Biochemist: The target is a TGF-beta family domain from a perciform fish, and the binder is a nanobody.

Target: MQEEDIQQSRWRRSPRDPNSPRTSRRNRKKTKSSRDCHLERREMRVRDLGLGYDSDEIVLFKYCVGTCHSARKNYDLALKALMDNGSISDKRVSSHPCCRPTRYETVSFMDTQTTWQTIRWLSAANCSCVG

Starting nanobody: QVQLVESGGGLVQAGGSLRLSCAASGYTDSIEQVGWFRQAPGKEREGVAAMNSFTGSTLYADSVKGRFTISRDKGKNTVYLQMDSLKPEDTATYYCAALVRVDPEDLEEHWGQGTQVTVSS

Co-folded model of the target and the binder:
């Protein structure tokens, strides 16, 4: 069960004078919920990634969070209805669509032997509802 | 294209200091790692110091810890190597190098032409 997330705040404008008259333009974009499929990022030590590297370097790990309810198609809706009324067992049915990367980024760091290392396909380059 | 140009090498007495500079130009926002490497005649090239461009964190080879310092001036797109307490063993050609992101999956190495550091006894 998914917890309701807080709303994402809007970006900051570059403030200049306190008397700037541009207050009416900075608020548009309220259609996306932080629950929707989106990219998040977190700084992690390389050693904590669980990939066998022994480095304290900090890398940026990007990953996908959120739901894909709005990306459901008639297939998904019908399948749910049939499972709810018992016509189809929900055992072994896969949940789709899922919030996933469709493209990945390589991440780099320098190891303790002063050699550049790269980890392919580590970070999400984007997040989309797939399936 | 990213281009890297080193300067500041020269002849110095043991115990002395030098500061190397690496000026970066081109698409410098795509640089993710930058570092200093050195190669003495007849030896393999070795890493000396590196800096992560995103976090600013640094790492040093054991042979130079406490003597060398990598730093940067973000406004001038310049990376420095301050070399103190130099020893004859530090004699080498010093290269600035960067890992540059060309797309989400690919990083390219870019190298400067090198600058000579000679430490006399």
């Amino acid at each position: 069960m998914q917890e309701e997330d807080i709303q994402q705040s809007r970006w900051r404008r570059s403030p200049r004078d306190p008397n700037s008259p541009r207050t009416s333009r900075r608020n548009r974009k309220k259609t996306k919920s932080s629950r929707d499929c989106h990219l998040e990022r977190r700084e992690m030590r390389v050693r904590d990634l669980g990939l066998g590297y022994d480095s304290d370097e900090i890398v940026l790990f990007k990953y996908c969070v959120g739901t894909c309810h709005s990306a459901r198609k008639n297939y998904d809706l019908a399948l749910k209805a049939l499972m709810d009324n018992g016509s189809i067992s929900d055992k072994r049915v896969s949940s789709h669509p899922c919030c996933r990367p469709t493209r990945y980024e390589t991440v780099s760091f320098m190891d303790t032997q002063t050699t550049w290392q790269t980890i392919r396909w580590l970070s999400a380059a984007n997040c989309s509802c797939v399936g | 294209q990213v281009q890297l140009v080193e300067s500041g090498g020269g002849l110095v007495q043991a115990g002395g200091s030098l500061r190397l500079s690496c000026a970066a130009s081109g698409y410098t926002d795509s640089i993710e790692q930058v570092g200093w490497f050195r190669q003495a005649p007849g030896k393999e090239r070795e890493g000396v110091a590196a800096m992560n461009s995103f976090t600013g964190s640094t790492l040093y080879a054991d042979s130079v810890k406490g003597r060398f310092t990598i730093s940067r001036d973000k406004g001038k797109n310049t990376v420095y190597l301050q070399m103190d307490s130099l020893k004859p063993e530090d004699t080498a050609t010093y290269y600035c190098a960067a890992l540059v992101r060309v797309d989400p999956e690919d990083l390219e190495e870019h190298w400067g032409q090198g600058t000579q550091v000679t430490v006399s006894s």

Where do they meet?

Structural biologist: Along the target's strands and adjoining loops. All structures and binding outcomes here are computed, not measured. The nanobody's Gln33, Phe37, Ala97, Leu99 and Glu109 surround target Trp116, its CDR2 rests on target Met110, and its CDR3 hydrogen-bonds to target Thr106. Numbering is sequential along each chain, and residues are the nanobody's unless I say target.

Biochemist: In the first round, how do Gly35Ser and Arg101Leu change affinity?

Structural biologist: They are predicted to lower it sharply. Gly35 in CDR1 grazes target Trp116, and Arg101 in CDR3 hydrogen-bonds to the backbone of target Thr106. Serine adds bulk and leucine removes a polar, charged tip, but the variant has no reliable pose, and neither swap can be singled out.

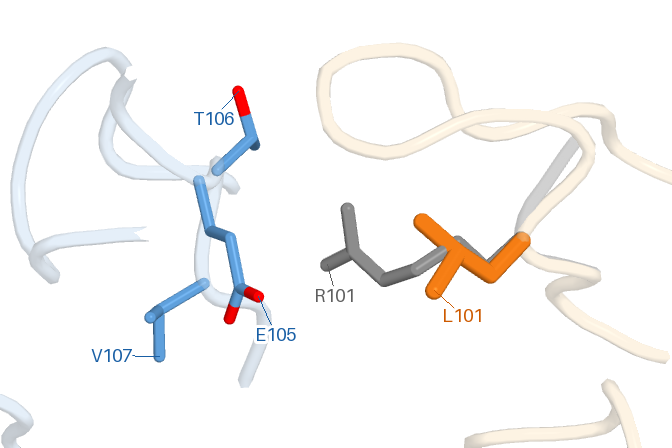
Arg101Leu overlaid on the earlier pose near target Glu105, Thr106 and Val107, with the old side chain gray, the new one orange and target residues blue. These views use one predicted model apiece and draw its polar contacts as dashes; a bond that most other predictions lack is treated as absent in the text.

Biochemist: Where does Glu109Trp land relative to the reference, our best design so far?

Structural biologist: Below it, by prediction. Glu109 in CDR3 lies against target Trp116. A second indole may be too bulky there, though the variant cannot be placed confidently enough to tell.

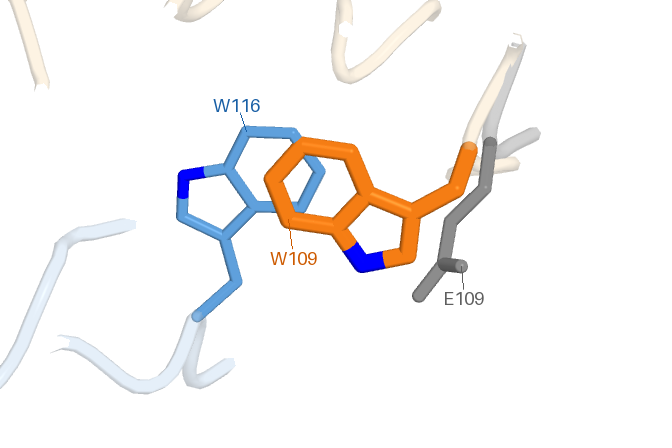
Glu109Trp overlaid on the earlier pose beside target Trp116.

Biochemist: Is Ser57Asn an improvement or a regression?

Structural biologist: Neither; predicted binding is on par. This CDR2 position trades a glancing contact with target Glu57 for one with target Ile58. Serine stays.

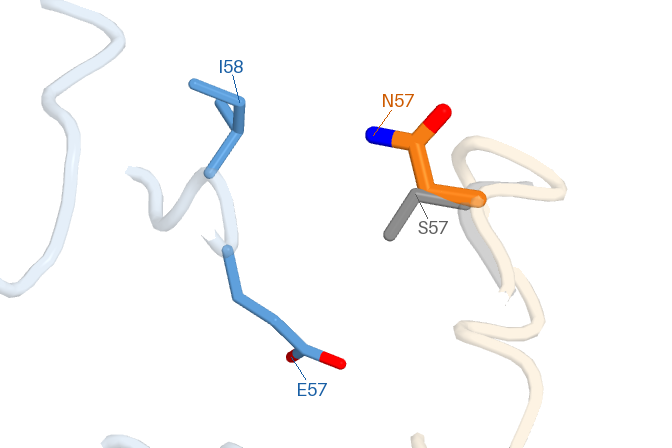
Ser57Asn with target Glu57 and Ile58.

Biochemist: What do Leu99Trp and Arg101Ala do to affinity?

Structural biologist: A large drop is expected. Leu99 in CDR3 sits against target Trp116, where tryptophan might crowd the fit, and alanine has no side-chain donor for target Thr106. Without a trustworthy pose, both explanations are conjecture.

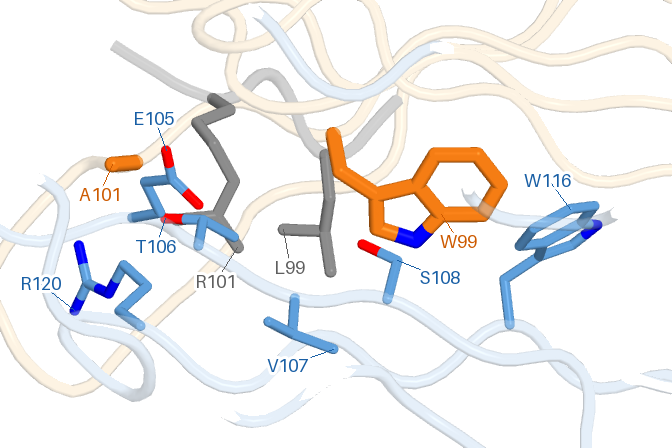
Leu99Trp and Arg101Ala with target Thr106, Ser108 and Trp116.

Biochemist: Where does Thr55Ser with Arg101Asp land?

Structural biologist: Far below the reference in predicted binding. Thr55 in CDR2 only brushes target Ile58. Aspartate at 101 shortens the side chain and reverses its charge near target Glu105, which could be unfavorable, but no dependable pose emerges to show it.

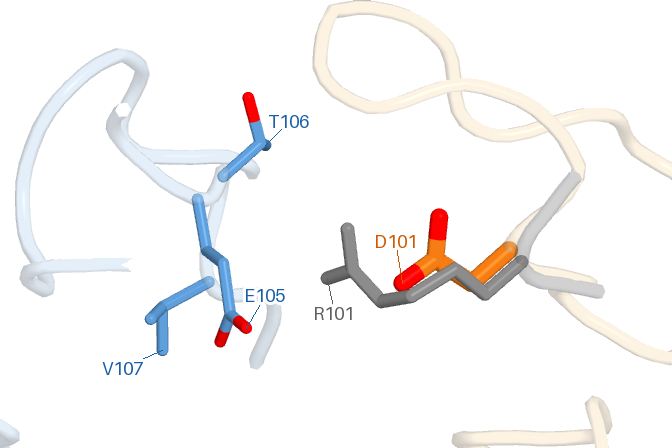
Arg101Asp overlaid on the earlier pose near target Glu105, Thr106 and Val107.

Biochemist: Is Gln33Arg with Thr58Ile an improvement or a regression?

Structural biologist: A predicted improvement, and it becomes the reference. Gln33 in CDR1 touches target Trp116 and hydrogen-bonds to the backbone of target Ser108. Arginine keeps both contacts, adds a salt bridge to target Glu57 and a bond to the side chain of target Ser108, and lies against target Ser108 and Phe109. Elsewhere, Glu32 gains a hydrogen bond to target Ser108, while Thr55 bonds to the backbone of target Ile58 and meets target Val59.

Position 58 in CDR2 makes no lasting contact either way. Arginine's reach and charge are therefore the likelier cause, although the swaps come together.

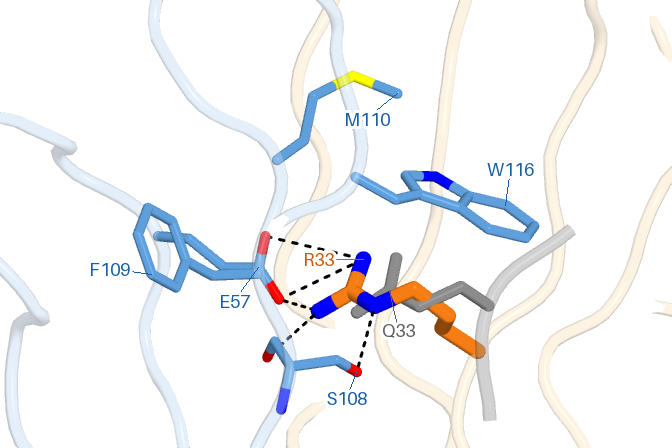
Gln33Arg with target Glu57, Ser108, Phe109 and Trp116.

Biochemist: How does Val34Met change affinity?

Structural biologist: It is predicted to raise it, so methionine is carried forward. Valine in CDR1 scarcely reaches target Trp116, and methionine has no persistent target contact, so the contacts don't explain the gain.

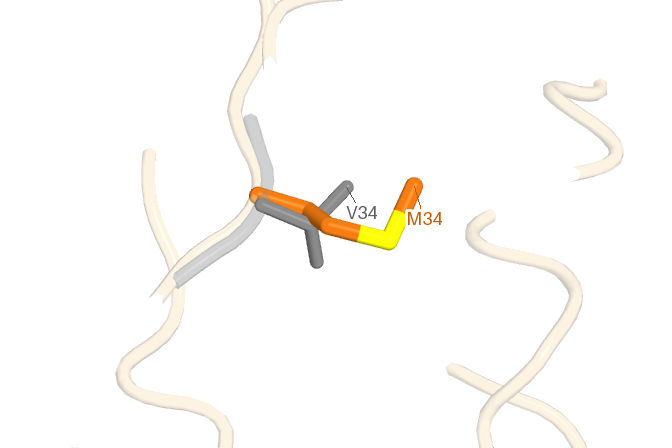
Val34Met, with no target residue near enough to draw.

Biochemist: Where do Thr55Glu and Ser57Lys put the design?

Structural biologist: Below the reference, as modelled. By now, Thr55 and Ser57 both hydrogen-bond to the backbone of target Ile58, and Thr55 nestles among target Glu43, Ile58, Val59 and Leu60. The longer replacements lose those bonds. Glu55 brings a like charge close to target Glu43, which Lys57 only skims. Small hydroxyl side chains seem better suited to this strand.

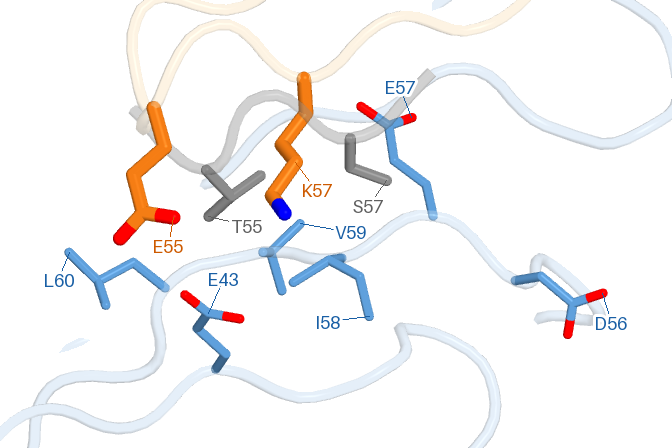
Thr55Glu and Ser57Lys with target Glu43, Ile58, Val59 and Leu60.

Biochemist: Is Arg101Gln with Glu105Thr a step forward or back?

Structural biologist: A large step back in predicted binding. Both CDR3 positions keep their hydrogen bonds to target Thr106, but 101 stops leaning on target Glu105, and Arg33 loses its packing against target Ser108. With other contacts gained, these changes hardly explain so big a fall.

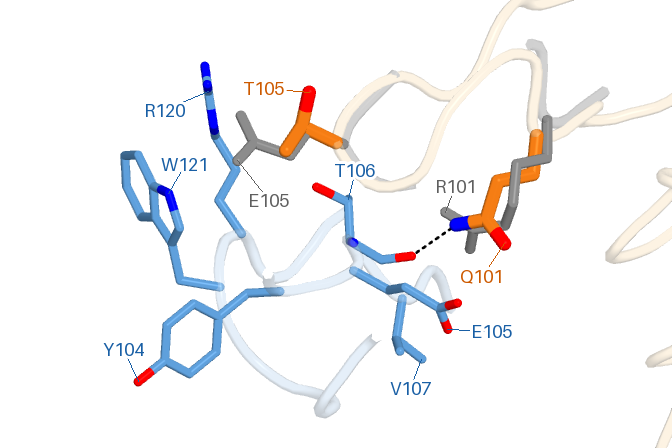
Arg101Gln and Glu105Thr with target Glu105, Thr106 and Arg120.

Biochemist: How do Arg101Met and Leu107Ile affect affinity?

Structural biologist: They are expected to lower it greatly. Methionine loses the bond to target Thr106 and the contact with target Glu105, and Asn52 loses its bond to target Glu57. Ile107 in CDR3 sits more firmly on target Thr106, and the nanobody's Glu105 gains a salt bridge to target Arg120, apparently without compensating.

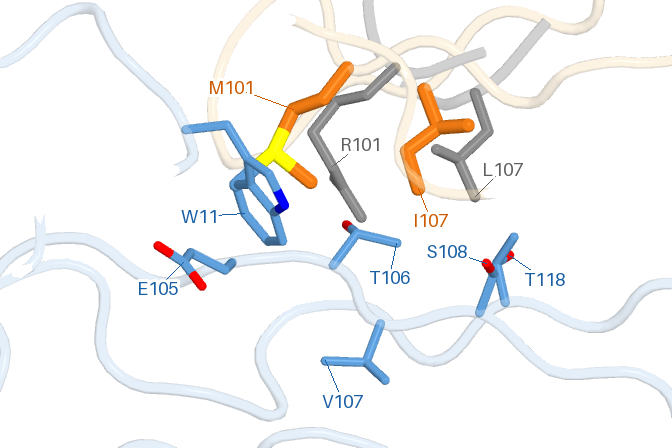
Arg101Met and Leu107Ile with target Glu105, Thr106, Ser108 and Thr118.

Biochemist: Where does Asn52His with Thr55Val stand?

Structural biologist: Below the reference, by prediction. Histidine gives up the CDR2 hydrogen bond to target Glu57. Valine, shaped like threonine but without a hydroxyl, keeps most of the packing yet loses the bond to target Ile58. Either polar loss could matter.

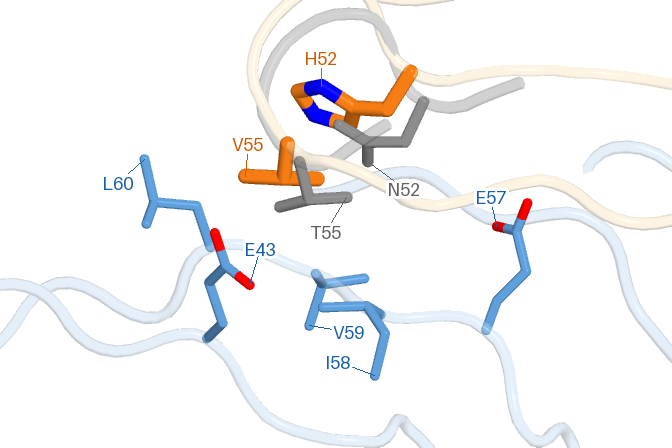
Asn52His and Thr55Val with target Glu43, Glu57, Ile58 and Leu60.

Biochemist: Does Pro104Asp improve binding or weaken it?

Structural biologist: Neither, as computed, so proline stays. This CDR3 position bonds to target Thr106 backbone to backbone, which aspartate preserves. It gains a salt bridge to target Arg103, but loses contact with target Ala125 and sits near the like charge of target Glu105. Those effects may cancel.

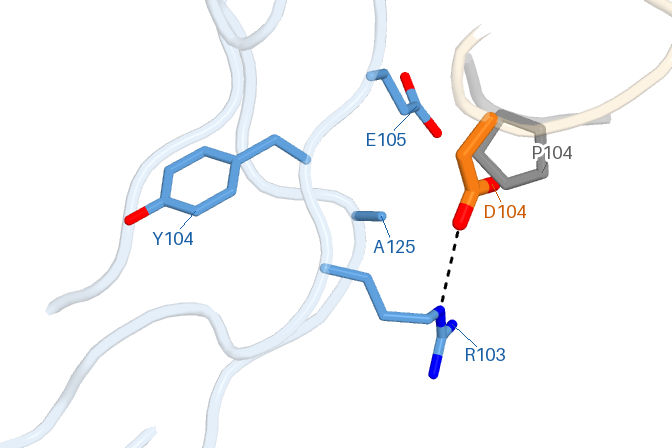
Pro104Asp with target Arg103, Glu105 and Ala125, the old binder overlaid on the new pose.

Biochemist: How do Asn52Asp and Leu99Phe change affinity?

Structural biologist: Predicted affinity falls steeply. Asp52 loses the bond to target Glu57, plausibly because a donor amide becomes another acid. Phe99 keeps target Trp116 and reaches target Ser108 and Thr118, but packing is lost between Arg33 and target Ser108, and between Pro104 and target Glu105. The larger ring may disturb its neighbors.

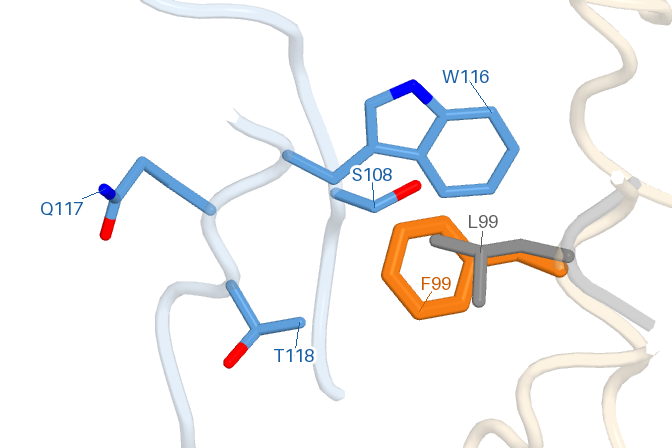
Leu99Phe with target Ser108, Trp116 and Thr118.

Biochemist: Where does Phe54Asp with Glu109Ile land?

Structural biologist: Far above the reference in predicted binding, and both swaps are kept. Glu109 has no stable target contact at this stage, whereas isoleucine settles against target Trp116, a compact hydrocarbon meeting an aromatic ring. In CDR2, Asp54 rests on target Leu60, which phenylalanine only grazes. Ala50 also shifts from target Met110 to target Trp116. Better enclosure of that tryptophan is a plausible reason, but neither swap is tested alone.

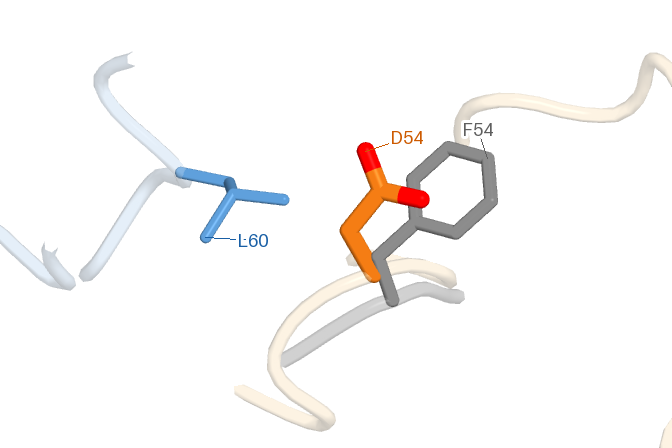
Phe54Asp with target Leu60.

Biochemist: Is Leu59Met with Arg101Gln an improvement or a regression?

Structural biologist: Neither; it is predicted to be on par, and the reference stands. Met59 in CDR2 keeps leucine's contacts with target Glu57 and Met110. Gln101 loses contact with target Glu105 but retains the bond to target Thr106. Arginine thus seems replaceable here, which casts suspicion on Glu105Thr in the earlier glutamine round, though the backgrounds differ.

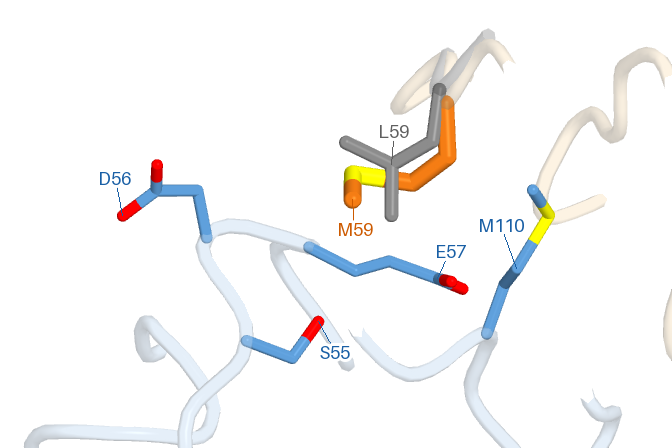
Leu59Met with target Glu57 and Met110.

Biochemist: Which design is best overall?

Structural biologist: The one carrying Gln33Arg, Val34Met, Phe54Asp, Thr58Ile and Glu109Ile. Its predicted binding is far better than the start's, and its interface is modelled with confidence.

Final nanobody: QVQLVESGGGLVQAGGSLRLSCAASGYTDSIERMGWFRQAPGKEREGVAAMNSDTGSILYADSVKGRFTISRDKGKNTVYLQMDSLKPEDTATYYCAALVRVDPEDLEIHWGQGTQVTVSS

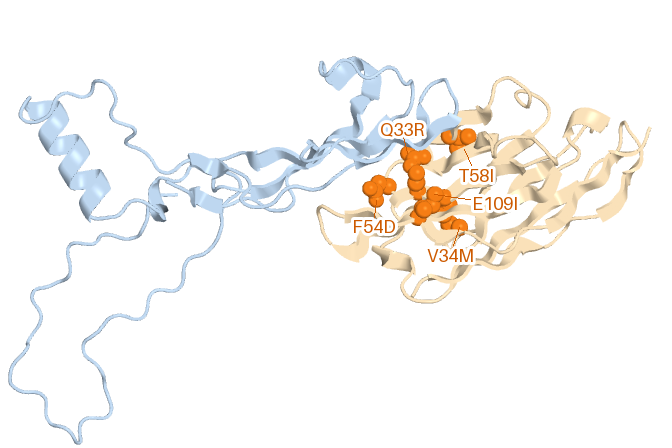
The final complex, with the target pale blue, the nanobody pale orange and side chains that differ from the start as orange spheres.

Biochemist: So what does this target want from a binder?

Structural biologist: The predictions favor a nonpolar cradle for target Trp116, built from Phe37, Ala50, Ala97, Leu99 and Ile109. Beside it, they favor a long, positive Arg33 linking target Glu57 and Ser108. In CDR2, they prefer an amide at 52 facing target Glu57, and small hydroxyl residues at 55 and 57 along the backbone of target Ile58. CDR3 holds target Thr106 through the backbones of 104 and 105 and a long donor at 101, arginine or, in one setting, glutamine. Met34 is favored for reasons the contacts leave open.

They disfavor aromatic bulk at 99 or 109, acids facing target Glu43 or Glu57, and short or nonpolar residues at 101. Most of those warnings come from paired swaps, so they apply more firmly to the combinations than to any single residue.